# Mutating a minibinder against a Vibrio phage connector protein

The target is the phage gp6-like head-tail connector protein from Vibrio.

Target sequence: MLDLVKVKNQCSIDDDITEHDQQLTLYLSAAKRAVENYLNRPVYWTQEEVPQDPELVPENAFVAREDTELAVLLLIGHWFAHREAVTENSVKTLPLGVSFLLDFDRDINL

Starting binder: SYRRELVRRMIEALREMLEKLKEGKASKTEFEELKQAIEMFMVVYPDYFSEENAREIRELIEEIDRVVAQ

Structure prediction before any mutation:
């Protein structure tokens, strides 16, 4: 499960150092959105988020797995290391390692 | 299984990267991004990898590192 503890570990920040917490929280939200856009699918980040009524579940919905979560962490680490403001361009041009992890599950209009 | 298929695709991606680098069809940056994803995955989720698969991945990365250093 993605949380701030995992994000800080990705960025080599000790858990008790809170200086970057607000920025990392924003990166986490942005990275999830970037992954959802790249996959071109609705994403549930935990199994518990999936509605119990199957009529409420979108046809192409995707439940995040370990590779999906690692893609998010890599993206956050990339942005943090480069001190980048998150923009439309940064969410559209993913590092090759991130796109590699996501390509397995991408919905490309078949 | 999904885990075995993911590891197999990592190996294939590294082999393809090696060939592309030798042909001048890939960049050092592209390799470093792929390497980072695979190495981090192996650190976080070591149970996906048999000893044989982990060794093959490390050997491929070392070979590509040598090609890129040239």
């Amino acid at each position: 499960m993605l949380d701030l503890v995992k994000v800080k570990n990705q960025c080599s920040i000790d858990d008790d150092i809170t200086e970057h917490d607000q920025q990392l929280t924003l990166y986490l939200s942005a990275a999830k959105r970037a992954v959802e856009n790249y996959l071109n699918r609705p994403v549930y980040w935990t199994q518990e988020e999936v509605p119990q009524d199957p009529e409420l579940v979108p046809e192409n919905a995707f439940v995040a797995r370990e590779d999906t979560e690692l893609a998010v962490l890599l993206l956050i680490g990339h942005w943090f290391a480069h001190r980048e403001a998150v923009t439309e361009n940064s969410v559209k041009t993913l590092p090759l390692g991130v796109s590699f992890l996501l390509d397995f599950d991408r919905d490309i209009n078949l | 299984s999904y885990r075995r298929e993911l590891v197999r695709r990592m190996i294939e991606a590294l082999r393809e990267m090696l060939e592309k680098l030798k042909e001048g069809k890939a960049s050092k940056t592209e390799f470093e991004e792929l390497k980072q994803a695979i190495e981090m995955f192996m650190v976080v989720y070591p149970d996906y990898f048999s000893e044989e698969n982990a060794r093959e991945i490390r050997e491929l990365i070392e070979e590509i590192d040598r090609v890129v250093a040239q």

All structures and outcomes here come from computational prediction rather than laboratory measurement.

## 1. Glu33Val

In the binder's second helix, Glu33 touches target Pro95 and Leu96 and hydrogen-bonds to the Leu96 backbone. With valine, the modelled interface deteriorates relative to the starting design. No reliable pose emerges, perhaps because valine's short, nonpolar side chain cannot make that bond.

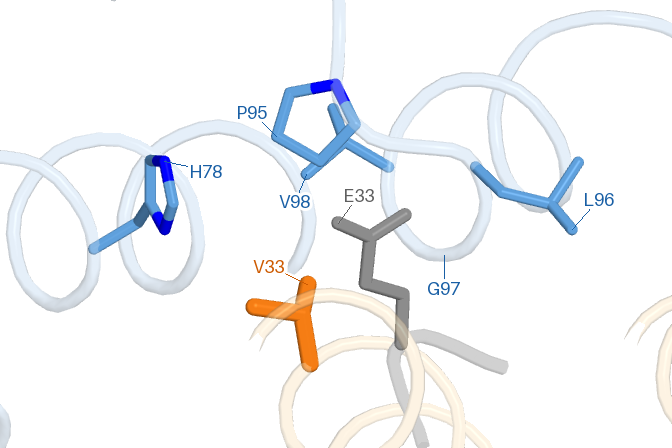
Glu33Val, with the old side chain gray, the new one orange, and target residues including Pro95, Leu96 and Gly97 blue. Here and below, any dashes link polar atoms that lie close in one sampled model; only those that persist from model to model count as bonds in the text.

## 2. Leu34Ala

Next along the binder, Leu34 rests against target Phe100. Trimming it to alanine is predicted to weaken binding. The binder's placement becomes uncertain, suggesting that the ring needs leucine's particular shape beside it.

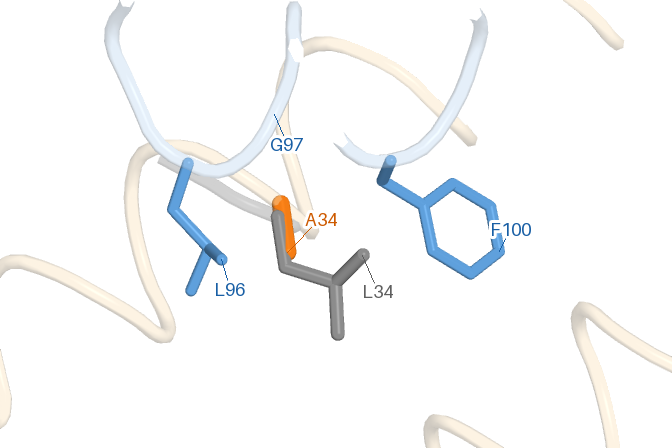
Leu34Ala beside target Leu96, Gly97 and Phe100.

## 3. Arg9Phe

Arg9, in the binder's first helix, lies against target Phe104. With phenylalanine the modelled interface improves, and this variant becomes the running best. Phe9 touches target Phe100, Asp103 and Phe104. Binder Tyr2 and Glu5 also reach Phe104, and Tyr2 gains a hydrogen bond to the target's Asp67 backbone, while binder Gln36 leaves target Leu74. In this setting, a ring may help the helix settle on the aromatic patch.

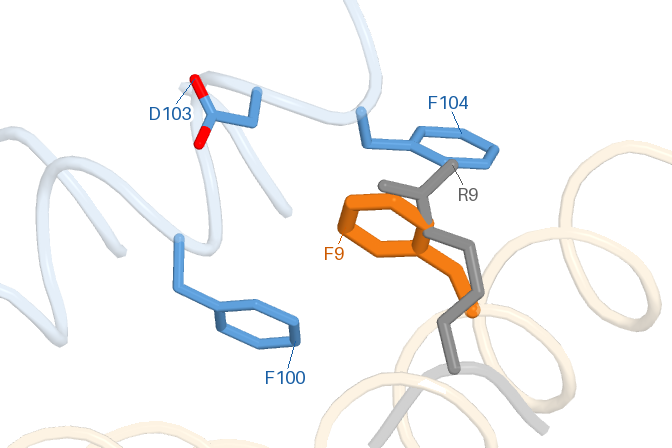
Arg9Phe with target Phe100, Asp103 and Phe104.

## 4. Ala13Lys

A turn further along, binder Ala13 contacts target Phe100. The lysine variant is predicted to bind worse than the running best. It finds no convincing pose, probably because a long, charged side chain fits poorly where a methyl group met the ring.

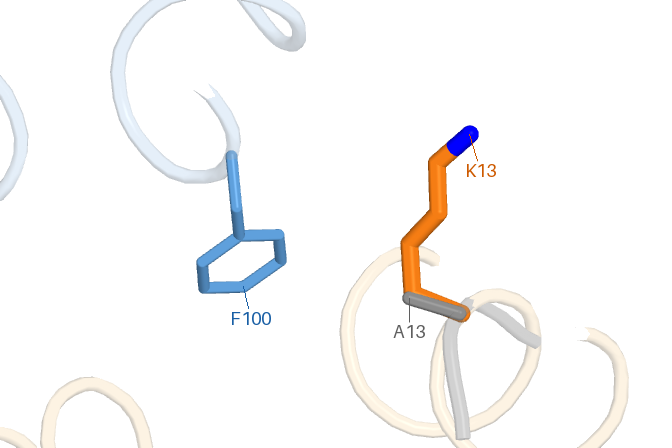
Ala13Lys next to target Phe100.

## 5. Glu33Tyr

Binder Glu33 still touches target Leu96 and bonds to its backbone. Tyrosine here is predicted to destabilize the complex. The docking is unresolved, but a rigid ring seems unlikely to reproduce glutamate's hydrogen-bond geometry.

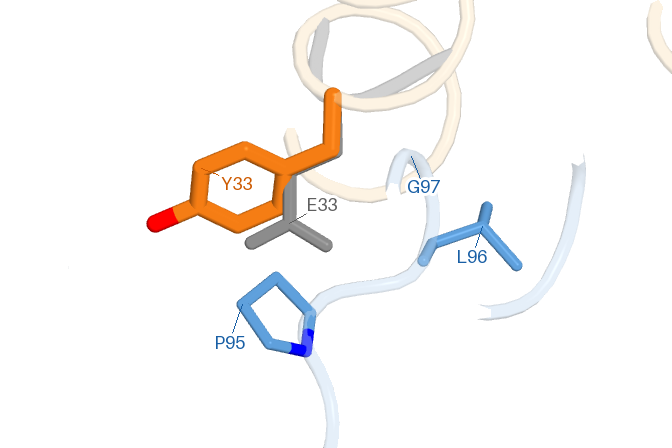
Glu33Tyr laid onto the earlier design's pose, with target Pro95, Leu96 and Gly97.

## 6. Val44Lys

Val44, at the end of the binder's second helix, has no consistent contact with the target. With lysine the modelled interaction gets stronger, and the mutation joins Phe9 in the running best. Lys44 reaches target Leu70, although binder Tyr2 loses its bond to the target's Asp67 backbone. Lysine's methylene chain plausibly covers the leucine while its charge stays in water.

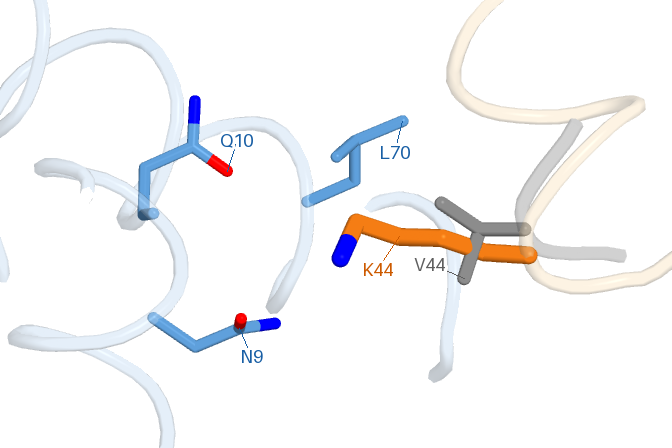
Val44Lys with target Asn9, Gln10 and Leu70.

## 7. Glu33Asp

This mutation keeps the charge of binder Glu33 but shortens the side chain that bonds to the target's Leu96 backbone. The modelled interaction gets weaker. Asp33 still touches Leu96 but loses the hydrogen bond, so charge is apparently insufficient without glutamate's reach.

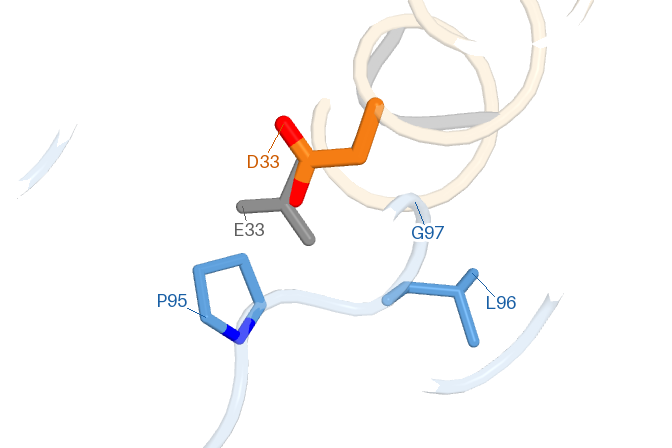
Glu33Asp beside target Pro95, Leu96 and Gly97.

## 8. Leu6Met

Leu6, in the binder's first helix, contacts target Asp67 and Phe104. Methionine is predicted to weaken binding greatly. No dependable pose remains, hinting that branched leucine fills this space in a way a flexible, linear chain cannot.

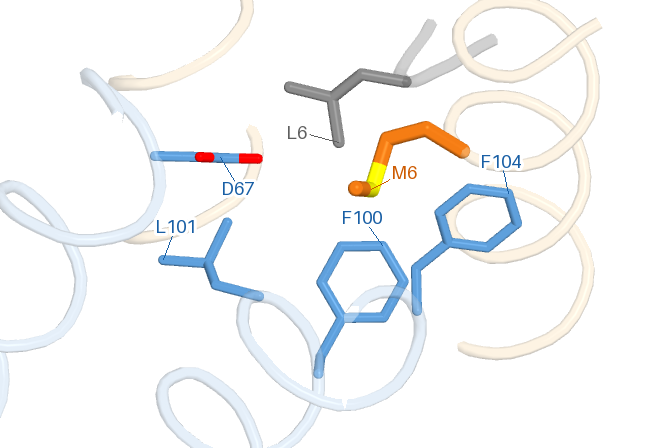
Leu6Met among target Asp67, Phe100, Leu101 and Phe104.

## 9. Phe9Arg

Binder Phe9, which touches target Phe100, Asp103 and Phe104, reverts to arginine, now with Lys44 present. Predicted binding is about the same, and the running best keeps Phe9. Arg9 contacts both target rings. Binder Leu6 and Glu30 lose their contacts, while Glu33 gains target Pro95 and Gln36 gains target Leu74. These exchanges may balance out, so phenylalanine's earlier advantage seems to depend on context.

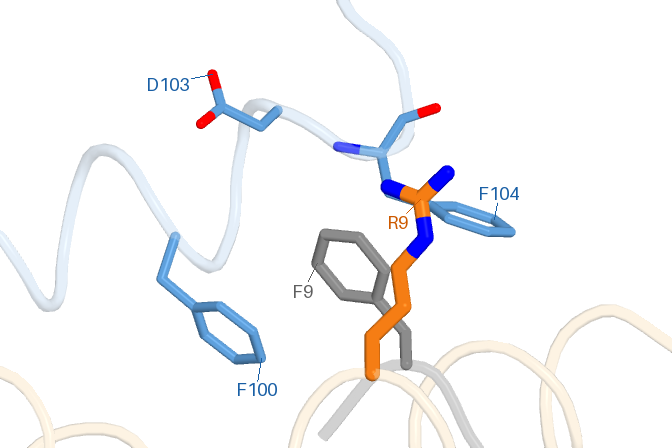
Phe9Arg with target Phe100, Asp103 and Phe104.

## 10. Tyr2Glu

Near the binder's N-terminus, Tyr2 lies against target Arg65, Asp67 and Phe104 and hydrogen-bonds to Asp67. With glutamate, the modelled interface deteriorates sharply. The binder cannot be placed reliably, likely because it loses both ring and hydrogen-bond donor and brings negative charge toward an acidic patch.

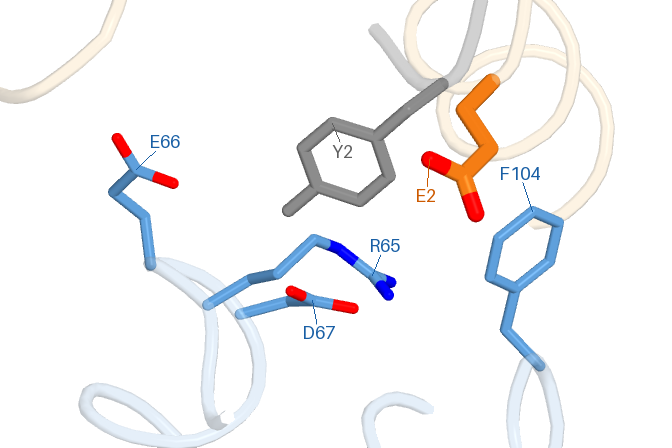
Tyr2Glu near target Arg65, Glu66, Asp67 and Phe104.

## 11. Tyr48Phe

Tyr48, in the loop after the binder's second helix, hydrogen-bonds to target Glu66. Removing its hydroxyl is predicted to strengthen binding greatly, and Phe48 joins Phe9 and Lys44 in the running best. The ring now rests on Glu66, and binder Tyr2 gains hydrogen bonds to target Glu66 and the Asp67 backbone, while binder Met40 leaves target Leu70. The mutation may free Glu66 for a more favorable partnership with Tyr2.

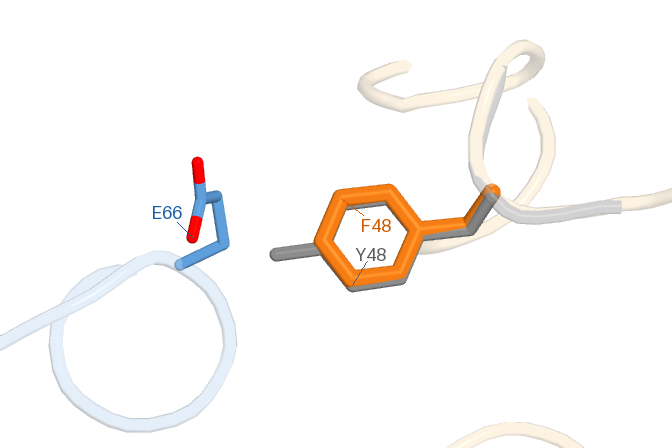
Tyr48Phe beside target Glu66.

## 12. Leu6Met

Binder Leu6, still against target Asp67 and Phe104, becomes methionine with Phe48 now present. This variant is predicted to bind far worse. Again no clear pose emerges, so the gain elsewhere apparently does not relax the need for leucine's shape.

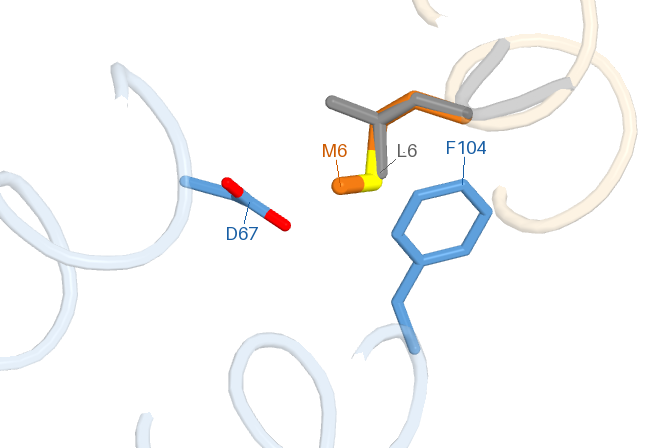
Leu6Met laid onto the earlier design's pose, with target Asp67 and Phe104.

## 13. Met40Phe

Met40, in the binder's second helix, touches target Leu74. Phenylalanine is predicted to destabilize the complex severely. The pose shifts, putting Phe40 against target Glu66, Asp67, Leu70 and Leu101. Binder Leu6 reaches target Phe100 and binder Glu33 bonds to target His78, but binder Tyr2 loses target Arg65 and its newly gained hydrogen bonds. The bulky ring seems to win its contacts by displacing more valuable ones.

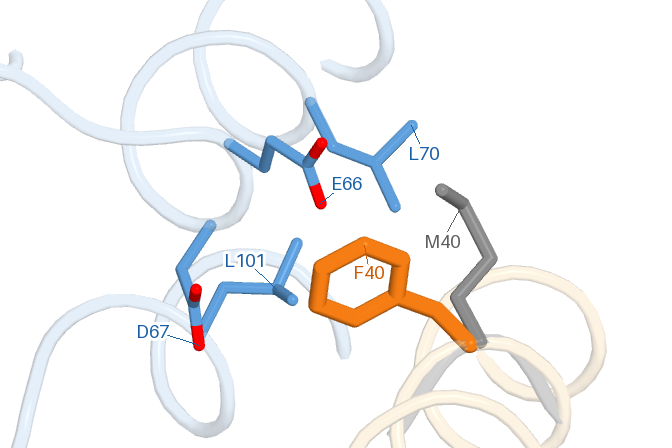
Met40Phe, with the old binder laid onto the new pose beside target Glu66, Asp67, Leu70 and Leu101.

## 14. Ile38Tyr

On the same binder helix, Ile38 contacts target Phe100. The modelled interaction gets much weaker with tyrosine. Tyr38 touches target Phe100 and Leu101, and binder Met17, Glu33 and Met40 gain contacts, but binder Phe9, Met10 and Ala13 all lose Phe100. The larger side chain probably disrupts the pocket around that ring.

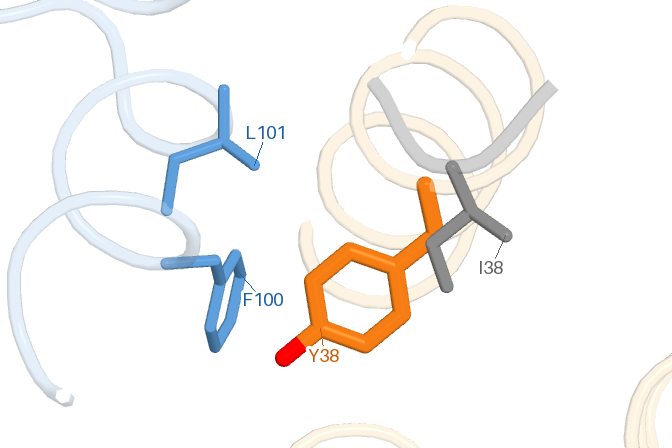
Ile38Tyr with target Phe100 and Leu101.

## 15. Leu34Tyr

Binder Leu34 also borders target Phe100. Tyrosine is predicted to weaken binding substantially. No trustworthy pose is found, as with alanine, suggesting that this site needs a medium-sized hydrophobic residue.

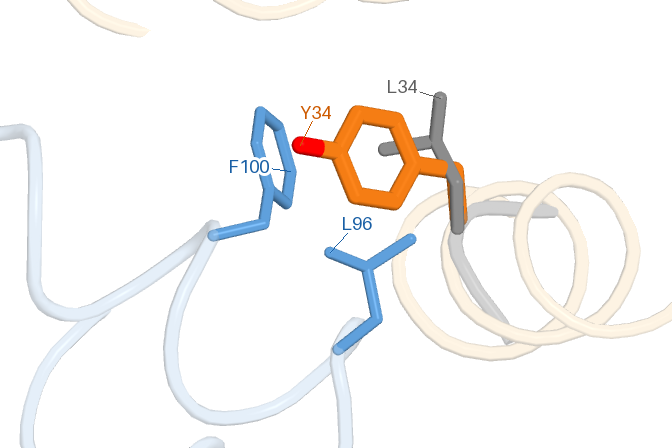
Leu34Tyr laid onto the earlier design's pose, with target Leu96 and Phe100.

## 16. Glu30Asn

Early in the binder's second helix, Glu30 leans on target Leu96. Asparagine leaves the modelled interface essentially unchanged and is not carried forward. Asn30 keeps the contact, which apparently does not require a charge.

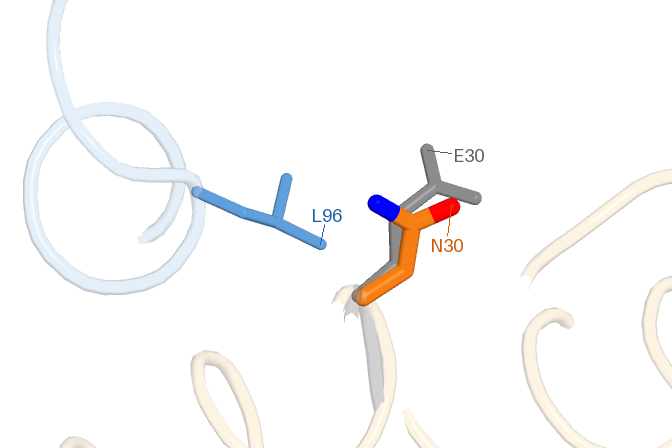
Glu30Asn next to target Leu96.

## 17. Met40Gln

Binder Met40, against target Leu74, is exchanged for a polar residue of similar length. The modelled interface deteriorates markedly. The pose is uncertain, plausibly because an amide is costly to bury against leucine.

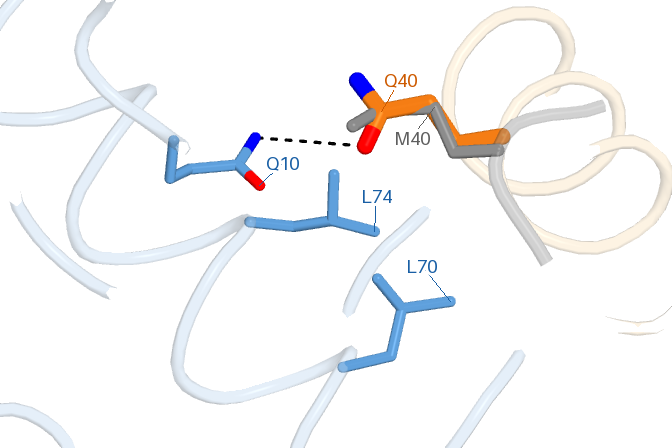
Met40Gln with target Gln10, Leu70 and Leu74.

## 18. Glu5Ala

Glu5, in the binder's first helix, touches target Phe104. With alanine, predicted binding holds about level, and the running best retains Glu5. Ala5 still meets the ring, so the carboxylate probably contributes little.

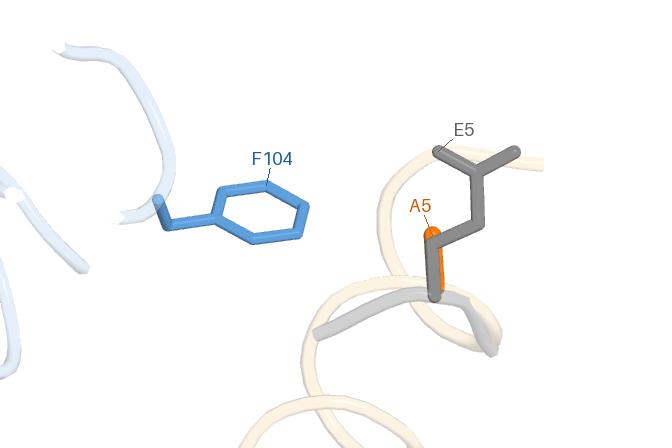
Glu5Ala beside target Phe104.

## 19. Tyr2His

Binder Tyr2 now contacts target Arg65, Asp67 and Phe104 and hydrogen-bonds to the side chains and backbones of target Glu66 and Asp67. The histidine variant is predicted to bind much worse. It has no well-defined pose, and the smaller ring may be unable to span the same partners.

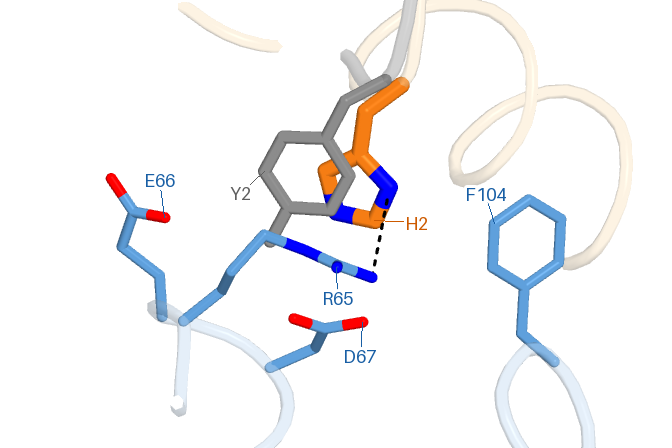
Tyr2His near target Arg65, Glu66, Asp67 and Phe104.

## The final design and what the target wants

The overall best carries Arg9Phe, Val44Lys and Tyr48Phe. It has a confidently modelled interface and is predicted to bind far better than the starting design.

Final binder: SYRRELVRFMIEALREMLEKLKEGKASKTEFEELKQAIEMFMVKYPDFFSEENAREIRELIEEIDRVVAQ

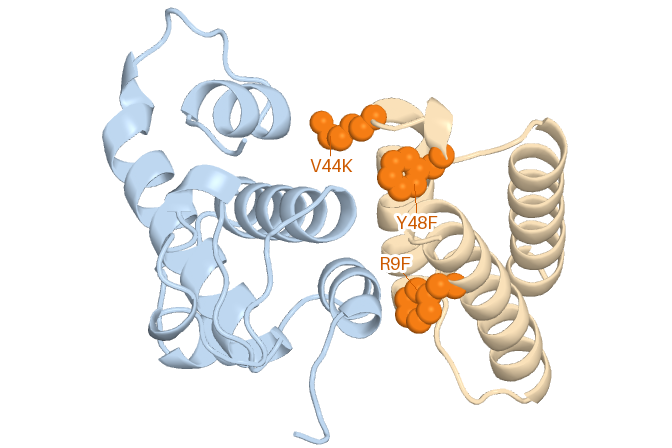
The final complex, with the target pale blue, the binder pale orange and the mutated side chains as orange spheres.

The predictions favor a closely fitted hydrophobic surface around target Phe100 and Phe104: leucine at binder positions 6 and 34, a small residue at 13 and isoleucine at 38. Phenylalanine suits binder position 9, although arginine does about as well alongside Lys44. Binder Met10, Ala37, Phe41 and Tyr45 also line the interface but are untested.

Near target Glu66 and Asp67, the models prefer tyrosine at binder position 2 for packing and hydrogen bonds, with a ring lacking the hydroxyl at 48. The target's Leu96 backbone is best served by the reach of binder Glu33, target Leu74 by flexible, nonpolar Met40, and target Leu70 by the long chain of Lys44. Binder positions 5 and 30 each tolerate losing their charge.

The predictions argue against crowding target Phe100, putting a bulky ring or an amide at binder position 40, and assuming that similar residues can stand in for binder Tyr2, Leu6 or Glu33.